Binder variants against a DUF2019 domain-containing protein

The starting design is a helical minibinder of 79 residues that lays its N-terminal loop and first two helices against a DUF2019 domain-containing protein from Gammaproteobacteria. All structures here are modeled, and every effect on binding is a prediction rather than a measurement.

Target sequence: MAISEGDWNKFKELRKIALERFHLGVLSNAKSVSENEALSPVNRYRTLCRLVMGRDKDIVRIFDGFSRSWALDSLALMVAHDLLTDTELEVLSEGARDAISYAVRQPYEINWVDLPESAP

Starting binder: DDEDTPEDFAEALLRKLRVAAEDGEAELFALMFRPLLVTGDYDLFDRFLAPRLPEDERPRHEEAYREAVEEVRAEAARR

Structure prediction before any mutation:
């Protein structure tokens, strides 16, 4: 479904909000990883690498590209990662909201690495 | 005005394709192609993507594109 010009202009604003939240969320998770004293320093490091590398792929999936033809799918992904609130989505037309209503919110979680350290 | 040019669009699509290929995500392929299929521009693969793909990888990506077209058409038929 093609996005209307009005919804495109709102998408551009919503995208900026979502991207900032994405980055702040990564930084918040990185702090939590660094501070988790239940894990060895090497497992904290491994978790941090997994976190950053995985989120860098998600930037590509969610935000890469800037075109009308991707906007609704990008919005659905932003909603699926809990980057935009229902109140903020109210700026969109009913048609655009219906088109992305299939998105189910699954906020990011930290995928902890808890492997035994290798012996030499 | 502020929208990607066709070349910028193709470069972004290639980045998304590389990520999907690393993860083996068929659903990501469908997501990458859905906007094009909805607009009816089914030749986008040949015009913009294929020239930017390594030749030894083109058959795999053509297969993924064809599967995405079938998925979108099947989804539309269910409505």
């Amino acid at each position: 479904m093609a996005i209307s010009e009005g919804d495109w202009n709102k998408f551009k604003e919503l995208r900026k909000i979502a991207l900032e939240r994405f980055h702040l969320g990564v930084l918040s998770n990185a702090k939590s990883v660094s501070e988790n004293e239940a894990l060895s320093p090497v497992n904290r490091y491994r978790t941090l690498c997994r976190l950053v590398m995985g989120r860098d792929k998600d930037i590509v999936r969610i935000f890469d590209g800037f075109s009308r033809s991707w906007a609704l799918d990008s919005l659905a992904l932003m909603v699926a990662h809990d980057l935009l609130t229902d109140t903020e989505l109210e700026v969109l037309s009913e048609g655009a909201r219906d088109a992305i209503s299939y998105a189910v919110r699954q906020p990011y979680e930290i995928n902890w690495v808890d492997l035994p350290e290798s012996a030499p | 005005d502020d929208e990607d040019t066709p070349e910028d669009f193709a470069e972004a699509l290639l980045r998304k394709l590389r990520v999907a290929a690393e993860d083996g995500e068929a659903e990501l392929f469908a997501l990458m192609f859905r906007p094009l299929l909805v607009t009816g521009d089914y030749d986008l693969f040949d015009r913009f993507l294929a020239p930017r793909l390594p030749e030894d990888e083109r058959p795999r990506h053509e297969e993924a594109y064809r599967e995405a077209v079938e998925e979108v058409r099947a989804e539309a038929a269910r409505r």

The binder's acidic loop, D2 to D4, follows the target loop from G65 to R68 and also reaches target K12. Helix 1 runs from target W70 past D64 to K57, V60 and R61, while helix 2 meets target S69, W70 and M1. Each design is built on the best one so far, called the reference, and compared with it. Swaps always name binder residues.

With A12→M on the binder, predicted affinity decreases relative to the reference. A12 sits in helix 1 against target D64 and W70. The variant cannot be placed reliably on the target, so its contacts are unknown, but there may be too little room here for a long side chain.

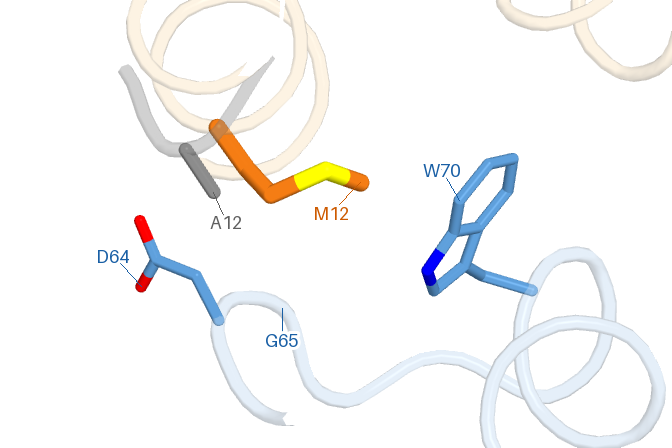
A12→M near target D64, G65 and W70, with the old side chain in gray, the new one in orange and target residues in blue. Throughout, dashed lines are the polar contacts of just the one model drawn; the discussion ignores those that don't recur across predictions.

For K16→M, the predicted verdict is a large loss. From helix 1, K16 hydrogen-bonds to the backbone of target V60, R61 and D64 and lies against V60, D64 and W70. No dependable pose emerges for the variant. Methionine keeps a long nonpolar chain but has no ammonium group to offer backbone carbonyls, which probably accounts for the loss.

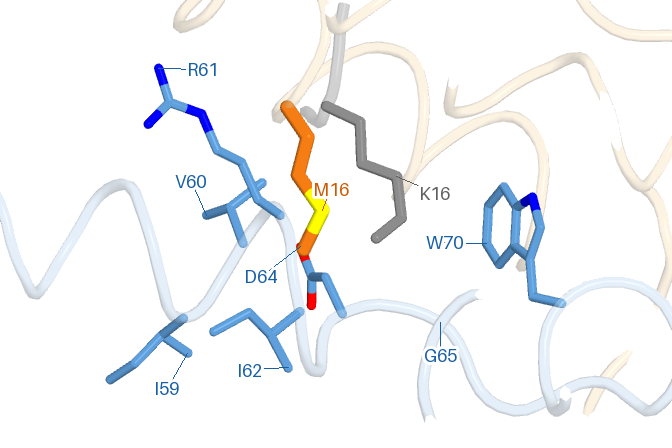
K16→M laid onto the earlier pose, near target V60, R61, D64 and W70.

Given V38→L, binding is expected to be essentially unaltered. This helix 2 position touches target M1 with either side chain, so the extra carbon appears to add little in this pose. The reference keeps valine.

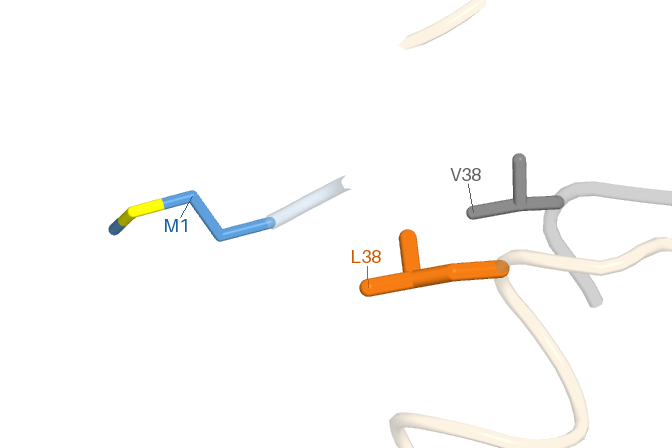
V38→L beside target M1, with the old binder laid onto the new pose.

The binder with D2→Y/L13→F should, by prediction, bind less avidly than the reference. D2 in the loop forms a salt bridge with target K12 and touches F66, while L13 in helix 1 rests on target W70. The variant's placement is uncertain. Tyrosine gives up the charge pair and phenylalanine may crowd the tryptophan, but the two effects cannot be separated.

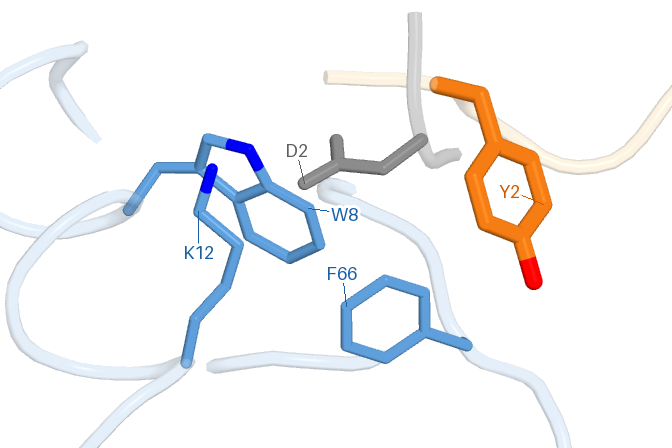
D2→Y near target W8, K12 and F66.

With F9→Y, binding is expected to stay about level with the reference. The helix 1 ring still lies against target S67 and W70, and tyrosine adds hydrogen bonds to S69 and W70. These may only repay the cost of taking a hydroxyl out of water. Phenylalanine stays.

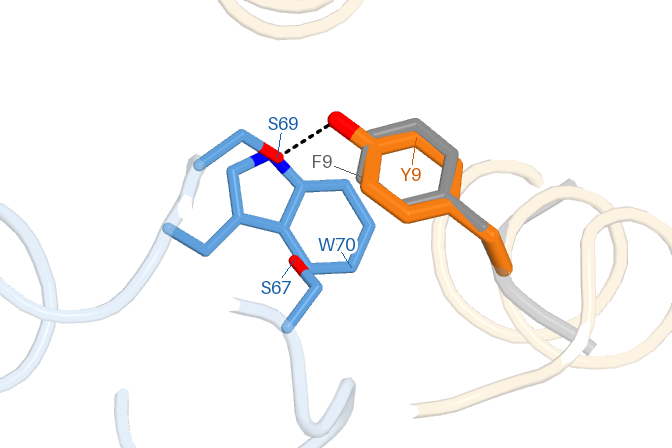
F9→Y near target S67, S69 and W70.

For the P35→A design, the modeled interface binds better. P35 in helix 2 touches target S69 and W70, whereas alanine makes no lasting contact. Its neighbor R34 now hydrogen-bonds to the backbone of target S69 and leans on W70, and binder F9 reaches target G65. Binder D4, A12 and K16 lose their packing against target G65, W70 and D64, respectively. Removing the rigid proline may let helix 2 settle more favorably around the tryptophan. This design becomes the reference.

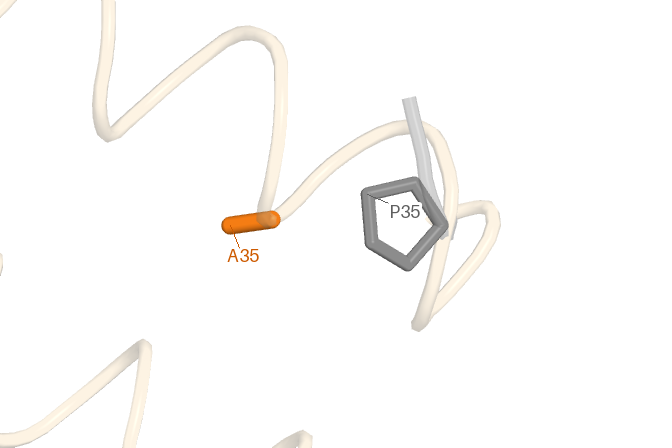
P35→A with the old binder laid onto the new pose and no target residue close enough to draw.

With E3→M, predicted affinity falls far below the reference. E3 in the loop forms a salt bridge with target R68 and lies against W8, S67 and R68. The variant has no trustworthy bound structure. Methionine has comparable reach but no charge, suggesting that packing alone cannot replace the pairing with arginine.

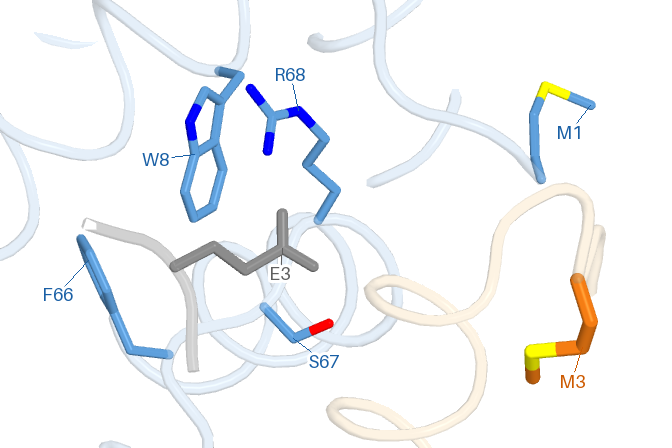
E3→M laid onto the earlier pose, near target W8, S67 and R68.

The computed verdict on F33→R is a large gain. Neither residue at this helix 2 position holds a contact with the target. Elsewhere, binder V38 now meets target S69 and W70 and binder K16 regains its packing against D64, while binder F9 leaves G65 and binder R34 loses its bond to the S69 backbone. The benefit seems indirect, perhaps through the seating of helix 2, though the contacts do not establish a cause. The reference now carries P35→A/F33→R.

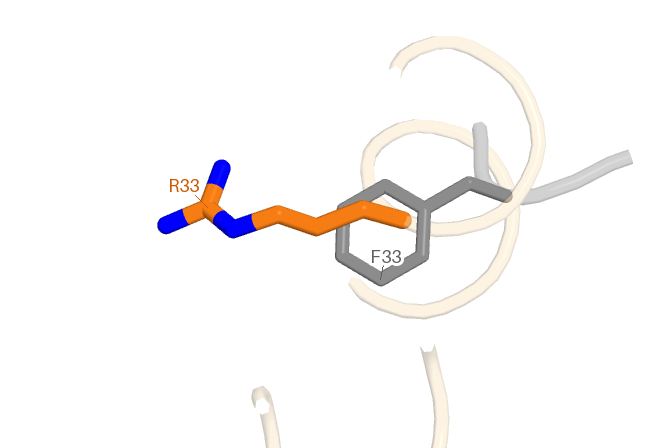
F33→R with the old binder laid onto the new pose and no target residue within drawing range.

Given A35→P, binding is expected to be greatly diminished. Alanine only grazes target W70, and the restored proline presses against it. Binder A12 also regains that ring, but binder L31 and V38 both lose it. Proline seems to make its own contact at the expense of its helix 2 neighbors, so alanine is kept.

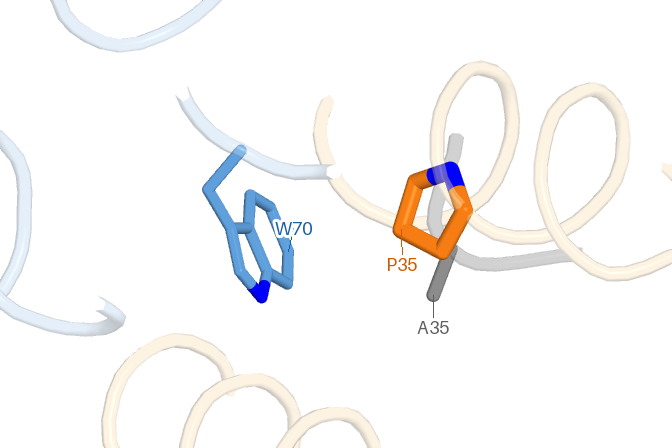
A35→P beside target W70.

The binder with F9→Y, made this time on the current reference, is predicted to bind less avidly. Tyrosine trades target S67 for S69, stays against W70 and hydrogen-bonds to it through its own backbone. The binder's loop rearranges too: D2 and D4 gain hydrogen bonds to target R68 and S69, but D2 leaves F66, and E3 loses both S67 and its bond to the R68 backbone. That disturbance may be why a previously neutral swap now carries a cost.

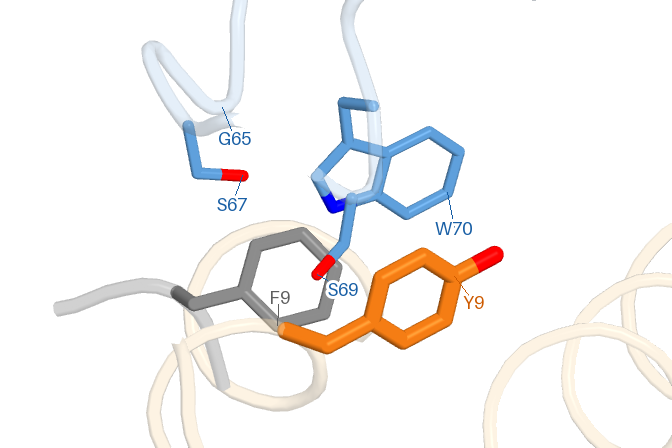
F9→Y near target G65, S67, S69 and W70.

Once E25→P/P54→T is introduced, binding is expected to increase over the reference. Position 25 is in helix 2 and position 54 in a loop, and neither engages the target before or after, so contacts do not explain the gain. Adding one proline and removing another could alter the binder's backbone preferences, but neither swap can be credited alone. Both join the reference.

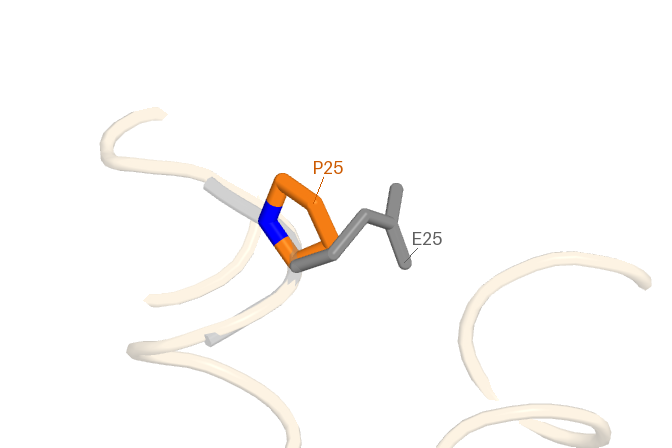
E25→P, with no target residue near enough to show.

For the V72→L design, the modeled interface binds much the same. The position lies in helix 4, where neither aliphatic side chain keeps in touch with the target. The swap is not carried forward.

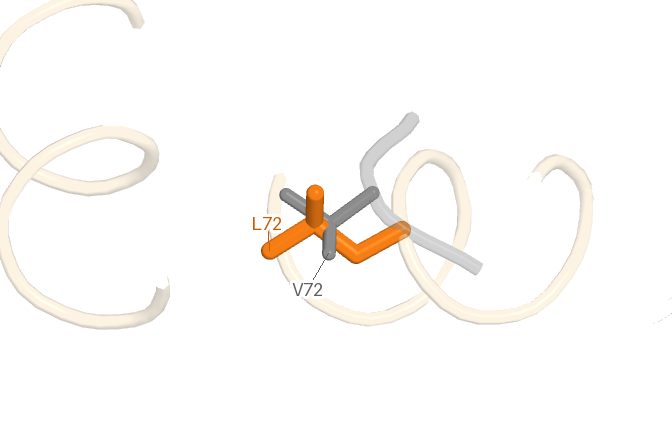
V72→L, with no target residue close enough to draw.

With A12→N, predicted affinity drops below the reference. Alanine touches target D64, and asparagine touches both D64 and G65 without gaining a hydrogen bond. Since nonpolar methionine and polar asparagine both fare worse, size is the likelier problem this close to the target loop.

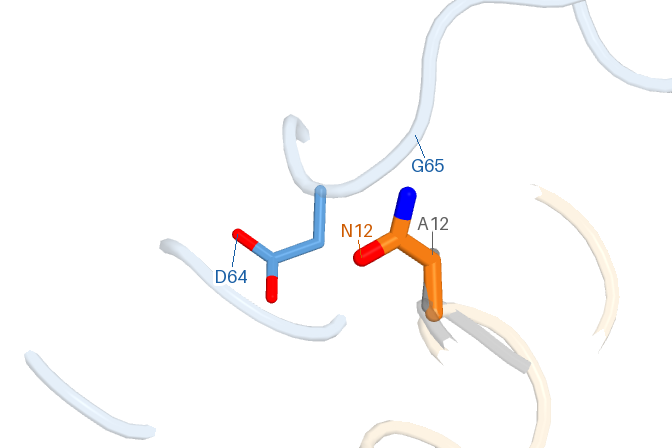
A12→N beside target D64 and G65.

For V38→E, the predicted verdict is a heavy loss. Valine now rests on target S69 and W70, while glutamate merely brushes S69 and loses the tryptophan. A carboxylate is costly to shield from water and is probably a poor match for the indole surface that valine covers.

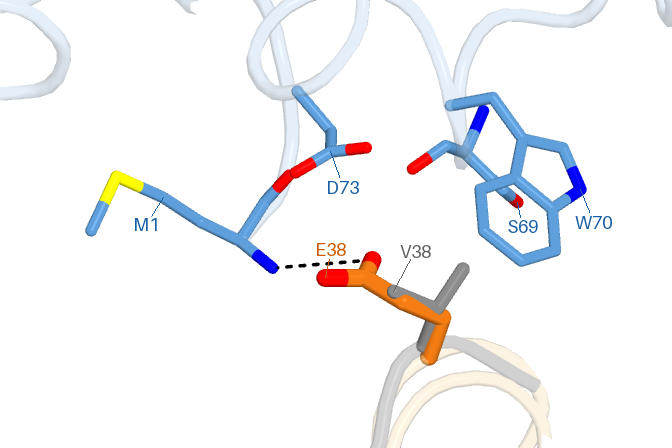
V38→E near target M1, S69, W70 and D73.

Given V19→E/E22→Y, expected binding is sharply reduced. In helix 1, V19 nestles against target K57, V60 and R61, and E22 forms a salt bridge with K57. How the variant would sit is unresolved. One swap puts a charge on a nonpolar contact and the other removes a charge pair, and either or both could be responsible.

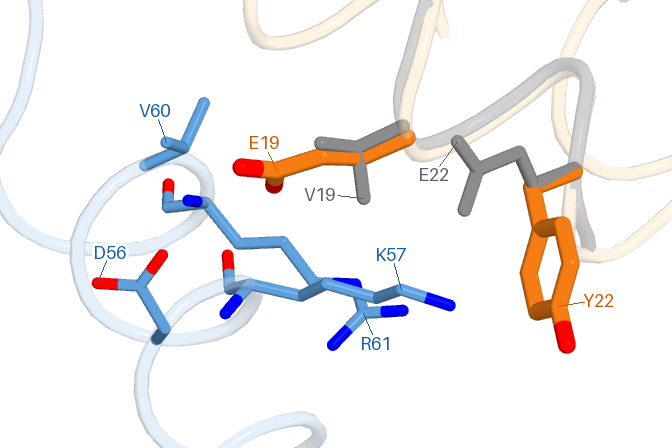
V19→E/E22→Y laid onto the earlier pose, near target D56, K57, V60 and R61.

The binder with K16→Q is predicted to bind far less avidly than the reference. Lysine's hydrogen bonds to the backbone of target V60, R61 and D64 are again at stake, and the variant finds no convincing pose. Glutamine can donate hydrogen bonds but is shorter and neutral. Together with the methionine result, this suggests that the site needs a positive charge at lysine's reach.

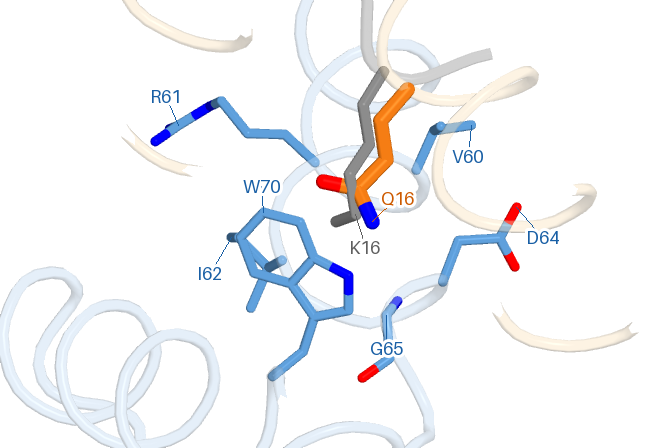
K16→Q near target V60, R61, D64 and W70.

With D4→E, binding is expected to decrease relative to the reference. Both loop residues lie against target F66 and hydrogen-bond to its backbone through main chain and side chain, and glutamate also touches G65 and S67. The contacts do not explain the loss, although the longer, more flexible side chain may cost more to hold in place.

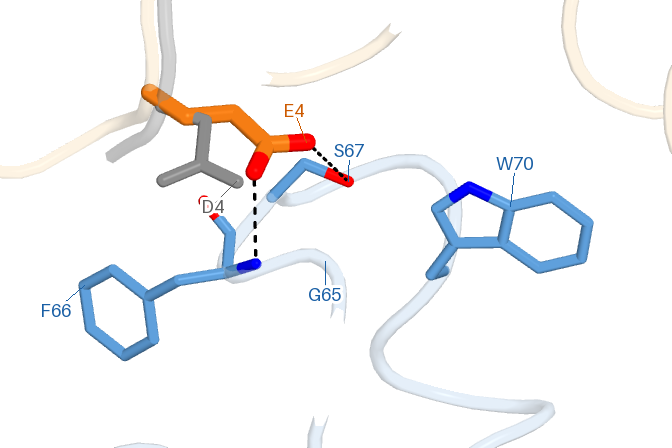
D4→E near target G65, F66, S67 and W70.

For the E3→N design, the modeled interface binds far worse. Glutamate lies along target S67 and R68, pairing with the arginine's charge and bonding to its backbone, whereas asparagine only skims S67. Binder D4 also abandons target F66 for R68, and binder F9 picks up target S69. As with methionine, the acid is gone, and without it the loop appears to slip out of register.

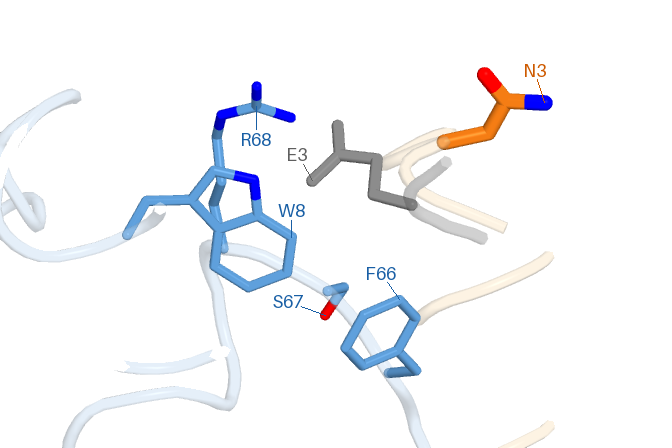
E3→N near target W8, F66, S67 and R68.

The best design overall carries E25→P/F33→R/P35→A/P54→T. It is predicted to bind far better than the start, and its interface is modeled with confidence.

Final binder: DDEDTPEDFAEALLRKLRVAAEDGPAELFALMRRALLVTGDYDLFDRFLAPRLTEDERPRHEEAYREAVEEVRAEAARR

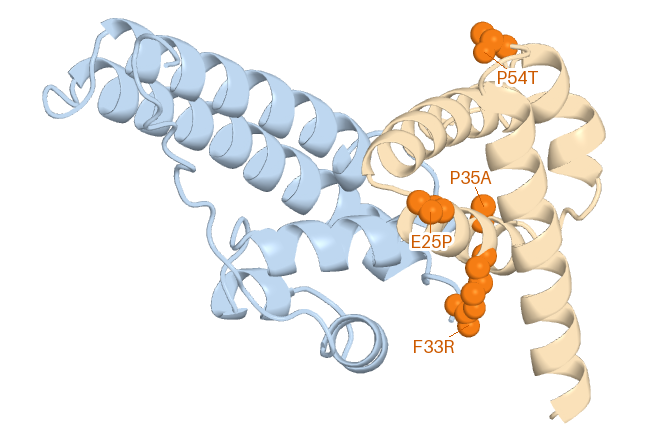
The final complex, with the target in pale blue, the binder in pale orange and side chains that differ from the start as orange spheres.

For this target, the predictions favor an acidic binder loop along target F66 to R68, with glutamate at position 3 for R68 and the shorter aspartate at 4 for the F66 backbone. In helix 1 they favor lysine at 16 for the backbone of target V60, R61 and D64, a small residue at 12, and phenylalanine at 9. Binder V19 and E22, tested only together, are best kept facing the target helix around K57. The final model also pairs binder D1, D2, R15, D23 and R34 with target R68, K12, D64, R61 and D73, respectively, though no design isolates these salt bridges.

Around target W70, the predictions favor a helix 2 that brings L31, R34 and a nonpolar residue at 38 onto the ring, with alanine at 35. Arginine at 33 and the P25/T54 pair help without steady target contact. They disfavor neutral replacements at 3 or 16, bulk at 12, proline at 35 and an acid at 38, and extra contacts alone are no assurance of better predicted binding.